Reading a modelled nanobody interface on the endoribonuclease YbeY

The surface covered here is a patch where helices meet loops: oily side chains with charged and polar ones among them. It belongs to YbeY, an actinobacterial endoribonuclease whose family is known for its part in ribosomal RNA maturation. The binder is a nanobody, a single antibody domain that reaches its target mainly through three loops, CDR1 to CDR3. The structures and effects below are computed predictions, plausible but not tested by experiment.

Target sequence: MTIEVTNTSGRLVPSDEITSLLTFAMGQLNLNPECDLNVGFIDDDYMTQLHIKWMDEPGSTDVLSFPMDMPENEGDVVTLGDIMISPVFAADQARVAGHSAEDEIYILATHALLHIIGYDHADSAEERVMFALQEKIVENWKNK
Starting nanobody sequence: EVQLVESGGGLVQAGGSLRLSCVASGITSSFFGMAWYRQPPGNERDWVATIVNGFTVYADSVKGRFTVSRDNAKNTLYLQMNSLEPEDTATYYCWDRNNKIWGQGTLVTVSS

Here is the predicted structure of the unmutated complex.
């Protein structure tokens, strides 16, 4: 299995849907489906520890991504990285935004994958590119 | 080393069409993506469209009017621009994410 999903958050999470979505997203982005990707659903205490340790930022957050290897050639099989999601934090964001916790998690997981493969949102133009990609990928996945 | 050369710009009347090309002299990659940006006179460079493999996304201002495509055999990125409007007037640049390089640009002027 190339996508490993773990859940230590104590919440019900859409593990099968996340595996399906990220497999689909990797295909859309022309990544080899045999690439390894790890997704952890974690509680806010652990997310706070990671957020401080790796980002030097206080408090919890919705998602963190930890890139590892980038494929250099089409067809390369690498370990892409790790994605950590707080379902509690995501549920609160979804409530404020007016959509489901599951939809928020889909967006966050796809956003994190884009970060792992080198997208960022340091400026407003790249941010719009990332948002357009993640929205289209999730939309296409829902309609497949 | 990779160089990107845009062409196909020019003067066109509103409602018209143009096809821009960006030829790469070197190895680019479909899975890291290529993009079109534009810089209107006196303004910042702004995103137009991105293609990753065959997967495409567009800025809202050009959706339905512009189509980005890539011919990997010719190492060429295209931008088909239809229903052009005066606000589309800009210098158009191609961007290769893998090599992090820009082309020199091609000017498009849309007259009313």
């Amino acid at each position: 299995m190339t996508i490993e999903v773990t859940n230590t958050s104590g919440r019900l999470v859409p593990s099968d849907e996340i595996t399906s979505l990220l497999t689909f997203a990797m295909g859309q982005l022309n990544l080899n489906p045999e690439c390894d990707l790890n997704v952890g659903f974690i509680d806010d205490d652990y997310m706070t520890q990671l957020h401080i340790k790796w980002m030097d930022e206080p408090g919890s957050t919705d998602v963190l991504s930890f890139p590892m290897d980038m494929p250099e050639n089409e067809g390369d099989v690498v370990t892409l990285g790790d994605i950590m999601i707080s379902p509690v934090f995501a549920a609160d964001q979804a409530r404020v935004a007016g959509h489901s916790a599951e939809d928020e998690i889909y967006i966050l997981a796809t956003h994190a994958l884009l970060h792992i493969i080198g997208y960022d949102h340091a400026d407003s133009a790249e941010e719009r590119v990332m948002f357009a990609l993640q929205e289209k990928i999730v939309e296409n996945w829902k309609n497949k | 080393e990779v160089q990107l050369v845009e062409s196909g710009g020019g003067l066109v009347q509103a409602g018209g069409s143009l096809r821009l090309s960006c030829v790469a002299s070197g190895i680019t990659s479909s899975f890291f993506g290529m993009a079109w940006y534009r810089q209107p006179p006196g303004n910042e460079r702004d995103w137009v469209a991105t293609i990753v493999n065959g997967f495409t996304v567009y800025a809202d201002s050009v959706k339905g009017r512009f189509t980005v495509s890539r011919d990997n055999a010719k190492n060429t990125l295209y931008l088909q621009m239809n229903s052009l409007e005066p606000e589309d007037t800009a210098t158009y640049y191609c961007w290769d994410r893998n090599n992090k390089i820009w082309g020199q640009g091609t000017l498009v002027t849309v007259s009313s």

Both chains are numbered sequentially, not by an antibody scheme. On the target, Leu29, Leu133 and Ile137 offer oily contacts, Arg128 and Lys136 carry positive charge, and Glu74 and Glu126 negative charge. In the starting nanobody, CDR1 lies over the target's loops around Asn30 and Met70, CDR2 over its helices, and Arg97 of CDR3 beside Tyr119 and Glu126. Framework residue Asp46 forms a salt bridge with target Arg128, and Trp47 lies nearby. Each candidate below changes the working design, meaning the best one so far.

The first candidate was S30G + V57S. In CDR1, Ser30 hydrogen-bonded to target Asn30; in CDR2, Val57 lay against the target's Ala132, Leu133 and Lys136. Together the swaps are expected to hurt binding badly, so the starting design stayed in place. The model found no dependable placement for this variant. Glycine has no side chain to hydrogen-bond and serine is less oily than valine, but the pair cannot show which change mattered.

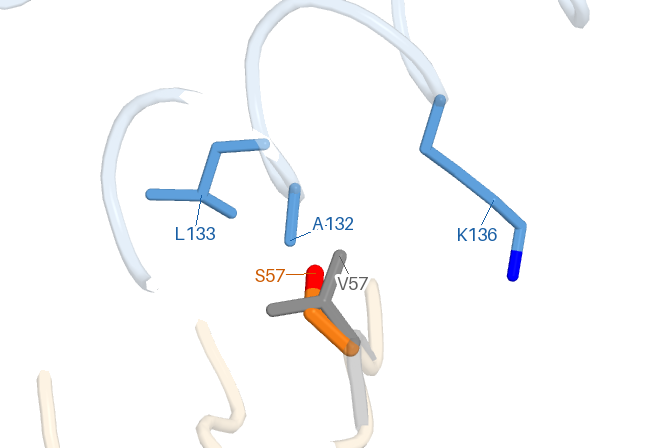
Val57 (gray) and its replacement in V57S (orange), laid onto the earlier pose beside target Ala132, Leu133 and Lys136 (blue). Throughout, dashed lines are the polar contacts of just the one model drawn; the description keeps to bonds found in a majority of the models.

Next came F31I + G54Q. The binder's Phe31, in CDR1, touched target Asn30, Pro71 and Glu74, while Gly54, in CDR2, had no steady contact. The pair is expected to help, and it became the working design. Ile31 met the target's Asn30, Leu31 and Glu74, and Gln54 only grazed Gln28. Glutamine does bring a polar side chain where there was none, but the gain belongs to the pair.

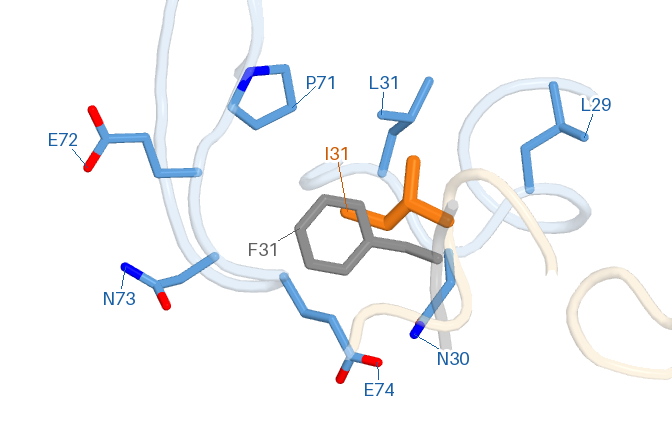
F31I, with the old side chain in gray and the new in orange, near target Leu29, Asn30, Leu31, Pro71, Glu72, Asn73 and Glu74.

The following candidate carried one swap, F32L. Phe32, also in CDR1, touched the target's Met70 and Ile117, and its backbone hydrogen-bonded to Tyr119. No real change in binding is expected, and the working design was kept. Leu32 held all of those contacts and added side-chain contact with Tyr119. Probably either oily side chain can serve here.

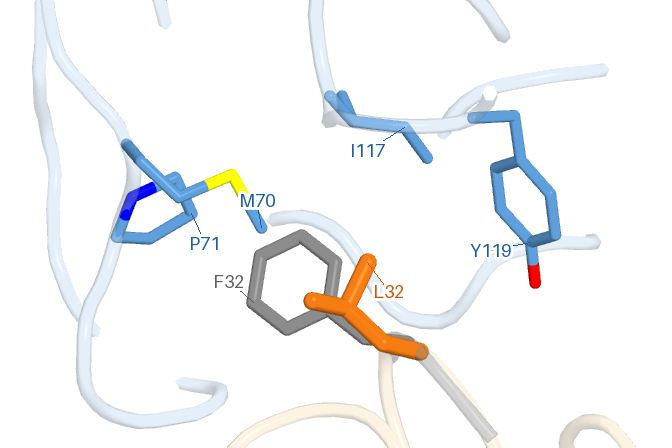
F32L beside target Met70, Pro71, Ile117 and Tyr119.

Then three swaps arrived together: S30D + I31L + F55R. Ser30 hydrogen-bonded to the target's Asn30 and Glu74; Ile31 touched Asn30, Leu31 and Glu74; and Phe55, in CDR2, lay against Gln28, Leu133, Lys136 and Ile137. The combination is expected to be severely harmful, so it was dropped. No trustworthy docked arrangement emerged. Two of the new charges sit poorly with their surroundings, Asp30 near target Glu74 and Arg55 near target Lys136, so like-charge repulsion may contribute, though the swaps cannot be separated.

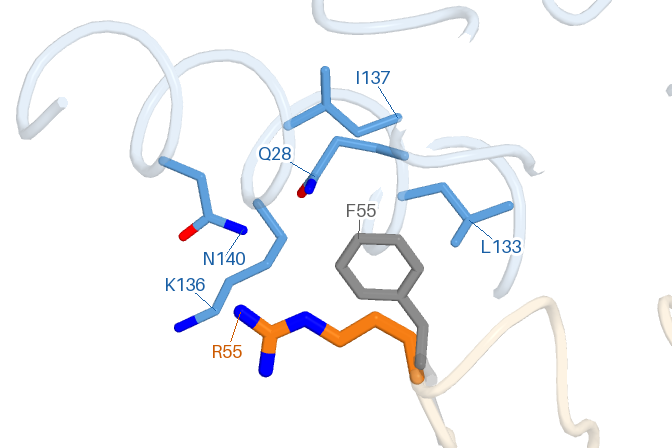
F55R, laid onto the earlier pose, near target Gln28, Leu133, Lys136, Ile137 and Asn140.

Position 55 came up again, alone, as F55L. The Phe55 it replaced still touched target Gln28, Leu133, Lys136 and Ile137. This swap is expected to help greatly, and it was carried forward. Leu55 gave up Gln28 but kept the other three. Around it, Asp46 regained its salt bridge with target Arg128, Val52 regained contact with Leu29, and the side chain of Asn53 hydrogen-bonded to the backbone of Gly27. A smaller oily side chain may simply fit this spot better.

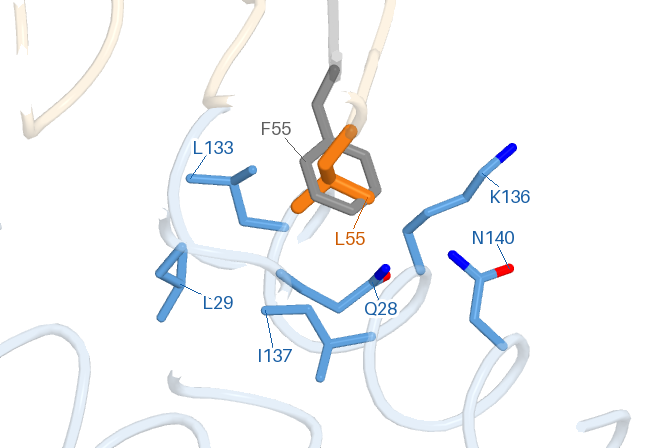
F55L beside target Gln28, Leu29, Leu133, Lys136, Ile137 and Asn140.

With Leu55 in place, F32L was tried afresh. Phe32 now touched the target's Met70, with its backbone still hydrogen-bonded to Tyr119. Again the predicted effect is close to nil, and Phe32 stayed. Leu32 kept both contacts and also reached Ile117, which fits the idea that this spot asks for oiliness more than for an aromatic ring.

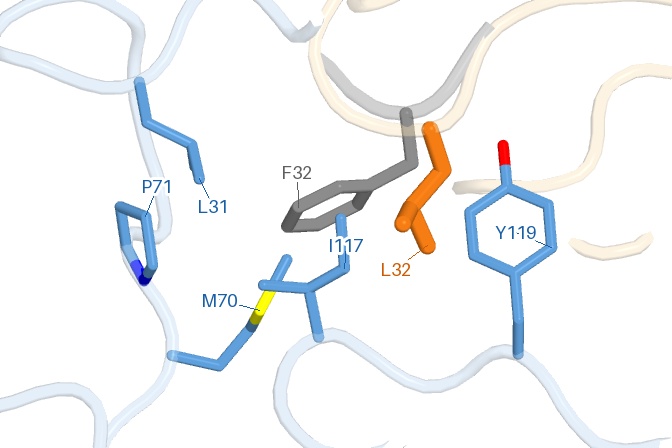
F32L in the later design, near target Leu31, Met70, Pro71, Ile117 and Tyr119.

The next candidate paired T50P + R97L. Thr50, in CDR2, made only slight contact with target Val129; Arg97, in CDR3, lay on Tyr119 and formed a salt bridge with Glu126. A large loss of binding is predicted, and the working design did not change. Pro50 touched the target's Val129 and Leu133, and Leu97 touched Gly118 and Tyr119, but the salt bridge was gone, as was Asn53's hydrogen bond to Gly27. Proline also stiffens the backbone, which may matter, but the blame cannot be assigned.

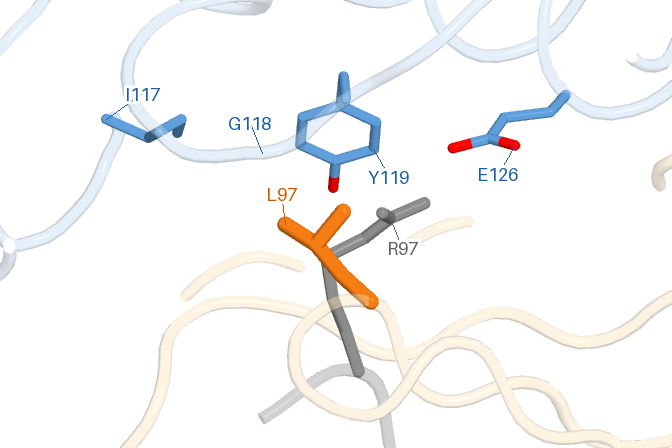
R97L near target Ile117, Gly118, Tyr119 and Glu126.

V52W followed by itself. Val52, in CDR2, touched target Leu29. The swap is expected to hurt badly, so valine was retained. Trp52 actually made more contacts, touching the target's Leu29, Ile117, Tyr119 and Leu133 and hydrogen-bonding to the backbone of Leu29. More contact did not mean a better prediction; tryptophan's bulk may be too much for this place.

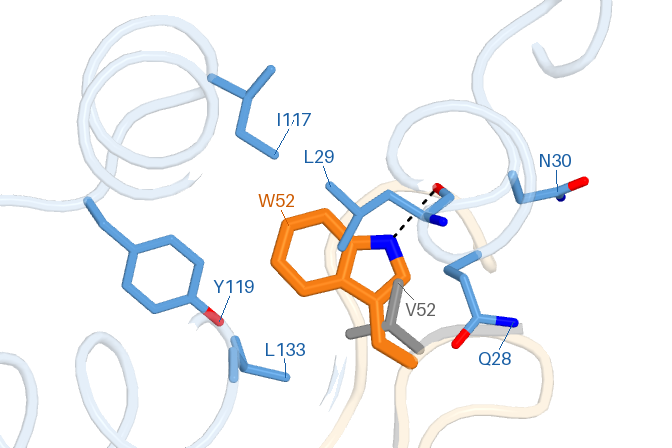
V52W beside target Gln28, Leu29, Asn30, Ile117, Tyr119 and Leu133.

Another triple was I31V + V57K + R97W. Ile31 touched the target's Asn73 and Glu74; Val57 lay on Ala132, Leu133 and Lys136; and Arg97 held Tyr119 and Glu126. Taken together, these swaps are predicted to be strongly damaging, and none was kept. The model gave no reliable placement. Lys57 would bring a positive charge towards target Lys136, a plausible problem, but the other two swaps may share in the loss.

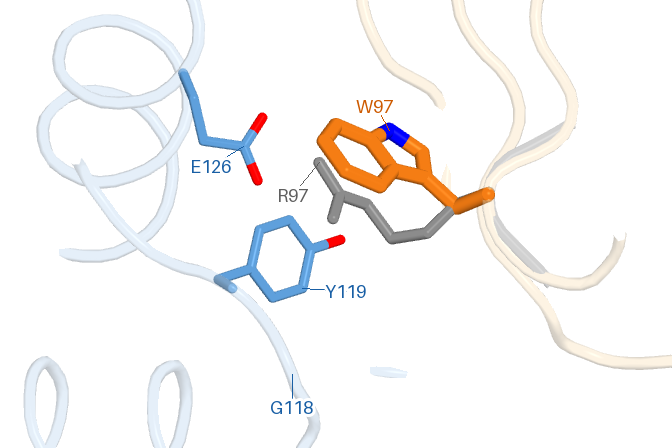
R97W, laid onto the earlier pose, near target Gly118, Tyr119 and Glu126.

V57S then appeared without a partner. Val57 was touching the target's Ala132, Leu133 and Lys136. Even alone, it is expected to weaken binding greatly, so Val57 remained. Ser57 kept only Ala132. The likely reason is that serine, smaller and more polar, cannot replace valine's oily contact. This swap could therefore account for much of the first candidate's loss, though S30G is not cleared.

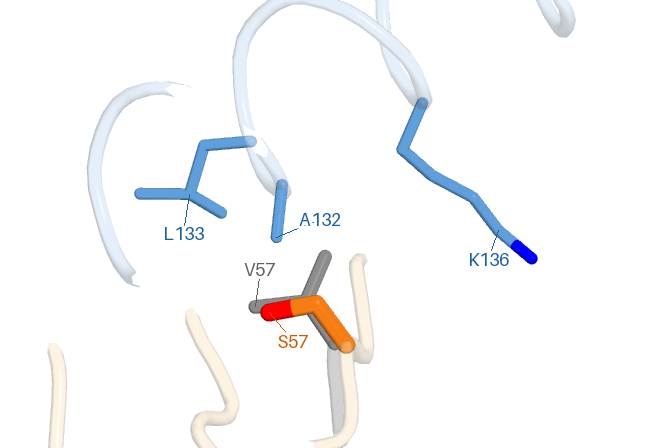
V57S alone, beside target Ala132, Leu133 and Lys136.

The next swap, I31F, put back the starting residue. Ile31 touched target Asn73 and Glu74. Binding is predicted to be essentially unchanged, and Ile31 stayed for the moment. Phe31 spread over Asn30, Pro71, Glu72, Asn73 and Glu74, yet this wider contact brought no clear predicted benefit.

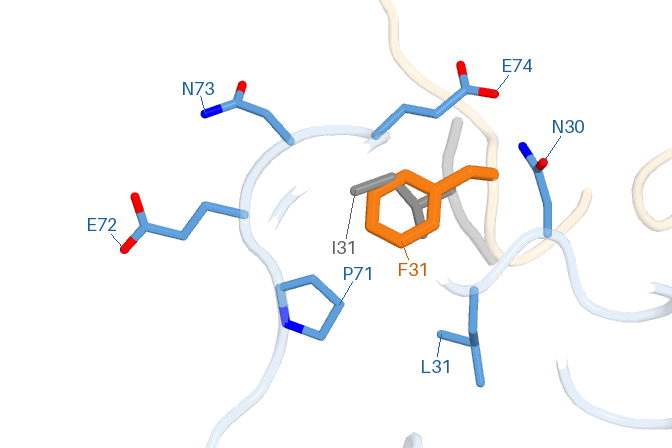
I31F near target Asn30, Leu31, Pro71, Glu72, Asn73 and Glu74.

V52T + V57W changed two CDR2 valines at once. Val52 touched the target's Leu29, and Val57 touched Ala132, Leu133 and Lys136. The pair is expected to be heavily detrimental and was set aside. No dependable docked arrangement was found. Threonine is more polar than valine and tryptophan much larger, so either could be at fault.

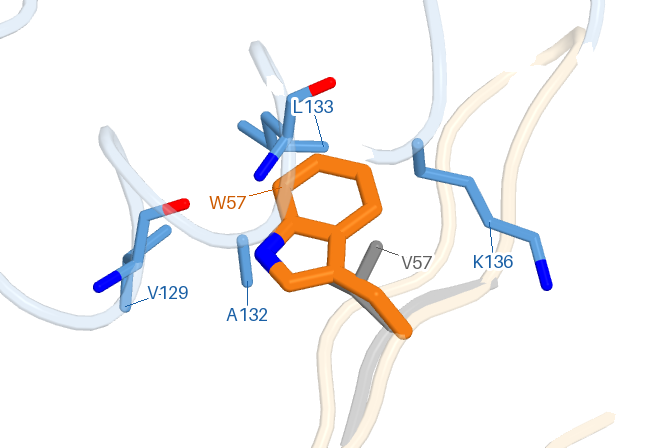
V57W, laid onto the earlier pose, near target Val129, Ala132, Leu133 and Lys136.

The candidate after that combined F32Y + V57Y + R97N. Phe32 touched the target's Met70 and hydrogen-bonded through its backbone to Tyr119; Val57 covered Ala132, Leu133 and Lys136; and Arg97 held Tyr119 and Glu126. Much weaker binding is predicted, leaving the working design as it was. Tyr32 and Tyr57 gained hydrogen bonds to the target's backbone, but Asn97 touched only Val129, and the salt bridges from positions 46 and 97 both disappeared. Lost charge pairing may contribute, without showing which swap did most harm.

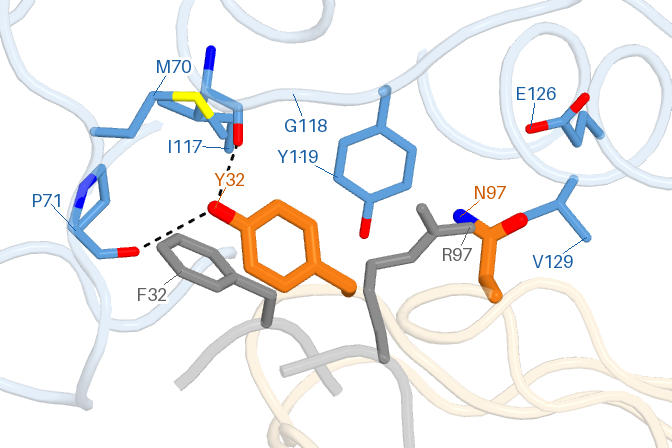
F32Y and R97N near target Met70, Pro71, Ile117, Gly118, Tyr119, Glu126 and Val129.

V52G + R97Y came next. Val52 touched target Leu29, and Arg97 paired with Glu126 while lying on Tyr119. The combination is expected to hurt a great deal, so it was not adopted. Gly52 had no steady contact, Tyr97 kept only Tyr119, and Leu55 lost Leu133 and Lys136. Glycine cannot supply valine's oily side chain, a likely part of the trouble, but R97Y was changed too.

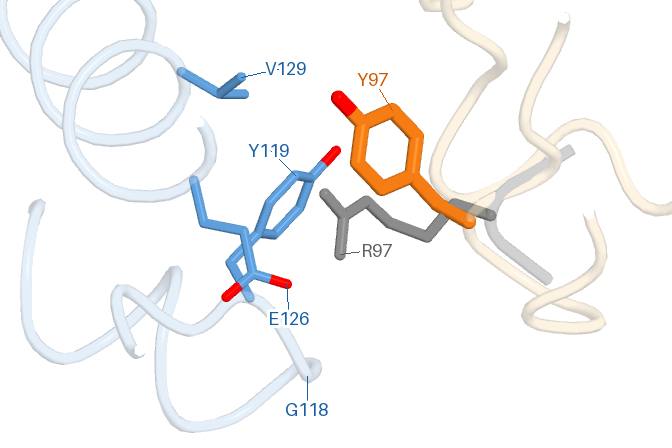
R97Y near target Gly118, Tyr119, Glu126 and Val129.

V52I + R97S altered the same two positions, where Val52 still met the target's Leu29 and Arg97 still met Tyr119 and Glu126. This pair is expected to hurt, though less drastically, and it too was left behind. Ile52 kept Leu29 and added Leu133, whereas Ser97 had no steady contact. The short serine's failure to reach the target is the likelier cause, but the pair does not prove it.

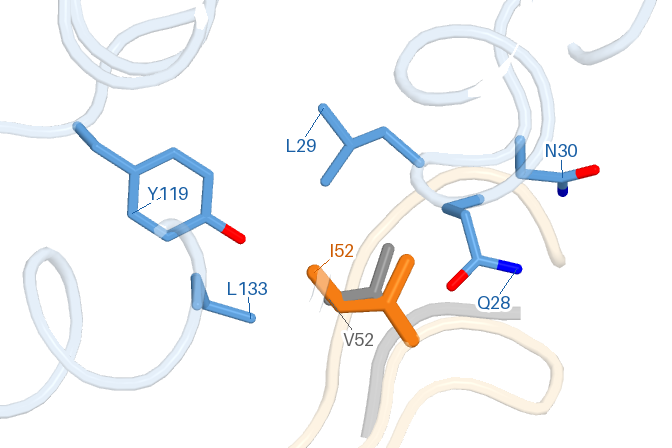
V52I beside target Gln28, Leu29, Asn30, Tyr119 and Leu133.

R97M tested position 97 alone. Arg97 lay on the target's Tyr119 and formed its salt bridge with Glu126. Little or no effect is predicted, and arginine was kept. Met97 lost the charge pairing but touched Gly118 and Tyr119. Its long, oily side chain may make up for the missing salt bridge.

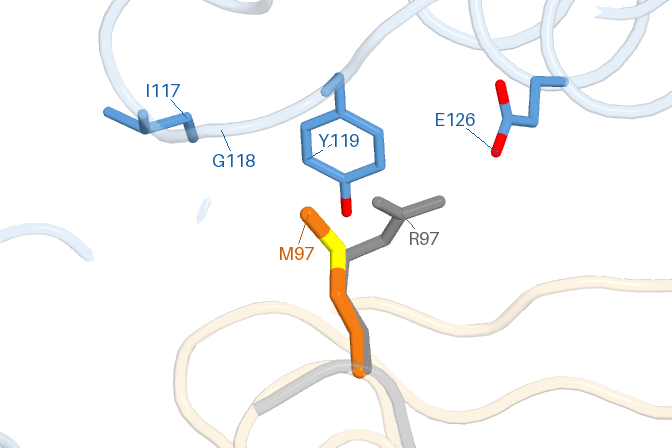
R97M near target Ile117, Gly118, Tyr119 and Glu126.

The next candidate brought I31F + T50N + N99S. Ile31 touched the target's Asn73 and Glu74, Thr50 lightly met Val129, and Asn99, in CDR3, had no steady contact. The trio is expected to help, and it became the working design. Phe31 touched Pro71, Glu72, Asn73 and Glu74, with its backbone hydrogen-bonded to Asn30. Asn50 made the same light contact as before and Ser99 none. The contacts do not explain the gain, especially as I31F alone had seemed neutral.

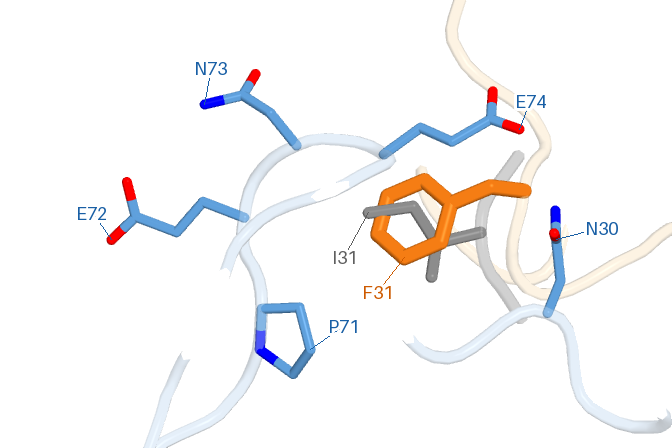
I31F, as part of the triple change, near target Asn30, Pro71, Glu72, Asn73 and Glu74.

F32W + V52I was then tried on that design. Phe32 touched the target's Met70, Pro71 and Ile117, and Val52 touched Leu29. The predicted effect is negligible, so neither swap was taken up. Trp32 added Leu31 and Ile52 kept Leu29, but Asn53 lost its contacts with Gly27 and Asn30. These gains and losses may roughly cancel.

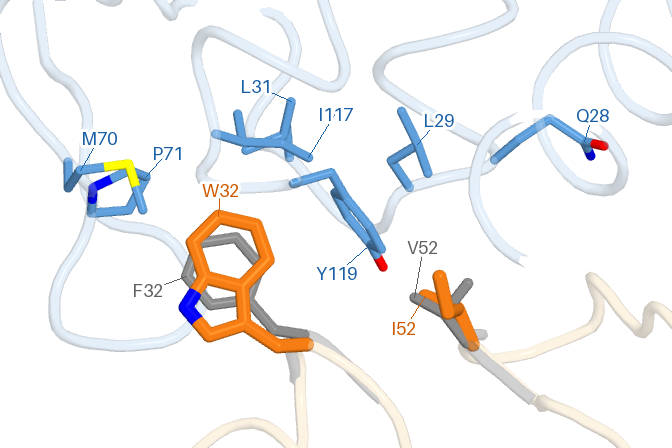
F32W and V52I near target Gln28, Leu29, Leu31, Met70, Pro71, Ile117 and Tyr119.

The best design overall is therefore the one carrying I31F + T50N + N99S. Relative to the start, its net changes are T50N, G54Q, F55L and N99S, since position 31 returned to phenylalanine. It is predicted to bind far better than the starting nanobody.

Final nanobody sequence: EVQLVESGGGLVQAGGSLRLSCVASGITSSFFGMAWYRQPPGNERDWVANIVNQLTVYADSVKGRFTVSRDNAKNTLYLQMNSLEPEDTATYYCWDRNSKIWGQGTLVTVSS

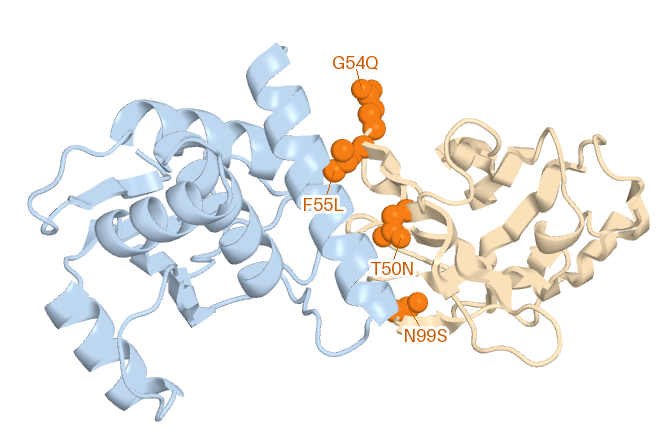
The whole final complex, target in pale blue and binder in pale orange, with the side chains that differ from the start as orange spheres.

What this target wants, as far as the predictions go, is a compact, oily CDR2. Position 57 favors valine against target Ala132, Leu133 and Lys136: serine alone was costly, and lysine, tryptophan and tyrosine appeared only in losing combinations. Position 55 favors leucine over phenylalanine, and arginine there is a doubtful choice near Lys136. At position 52, valine suits target Leu29, isoleucine may be tolerated, and tryptophan is best avoided; threonine and glycine are suspect but were never tested alone.

In CDR1, position 32 favors an oily side chain near target Met70 and Ile117, with leucine about as good as phenylalanine. Position 31 accepts isoleucine or phenylalanine. At position 97, the predictions favor a long side chain that reaches target Tyr119: arginine adds a salt bridge with Glu126, yet methionine did about as well. Shorter or aromatic replacements there appeared only in losing combinations, so their own effects remain uncertain. Asp46 opposite target Arg128 and Asn53 near Gly27 were never changed, and keeping them is the cautious choice. The benefits of G54Q, T50N and N99S are likewise unproven individually. Finally, extra contacts are a poor guide by themselves, as V52W showed: the predictions reward side chains that fit.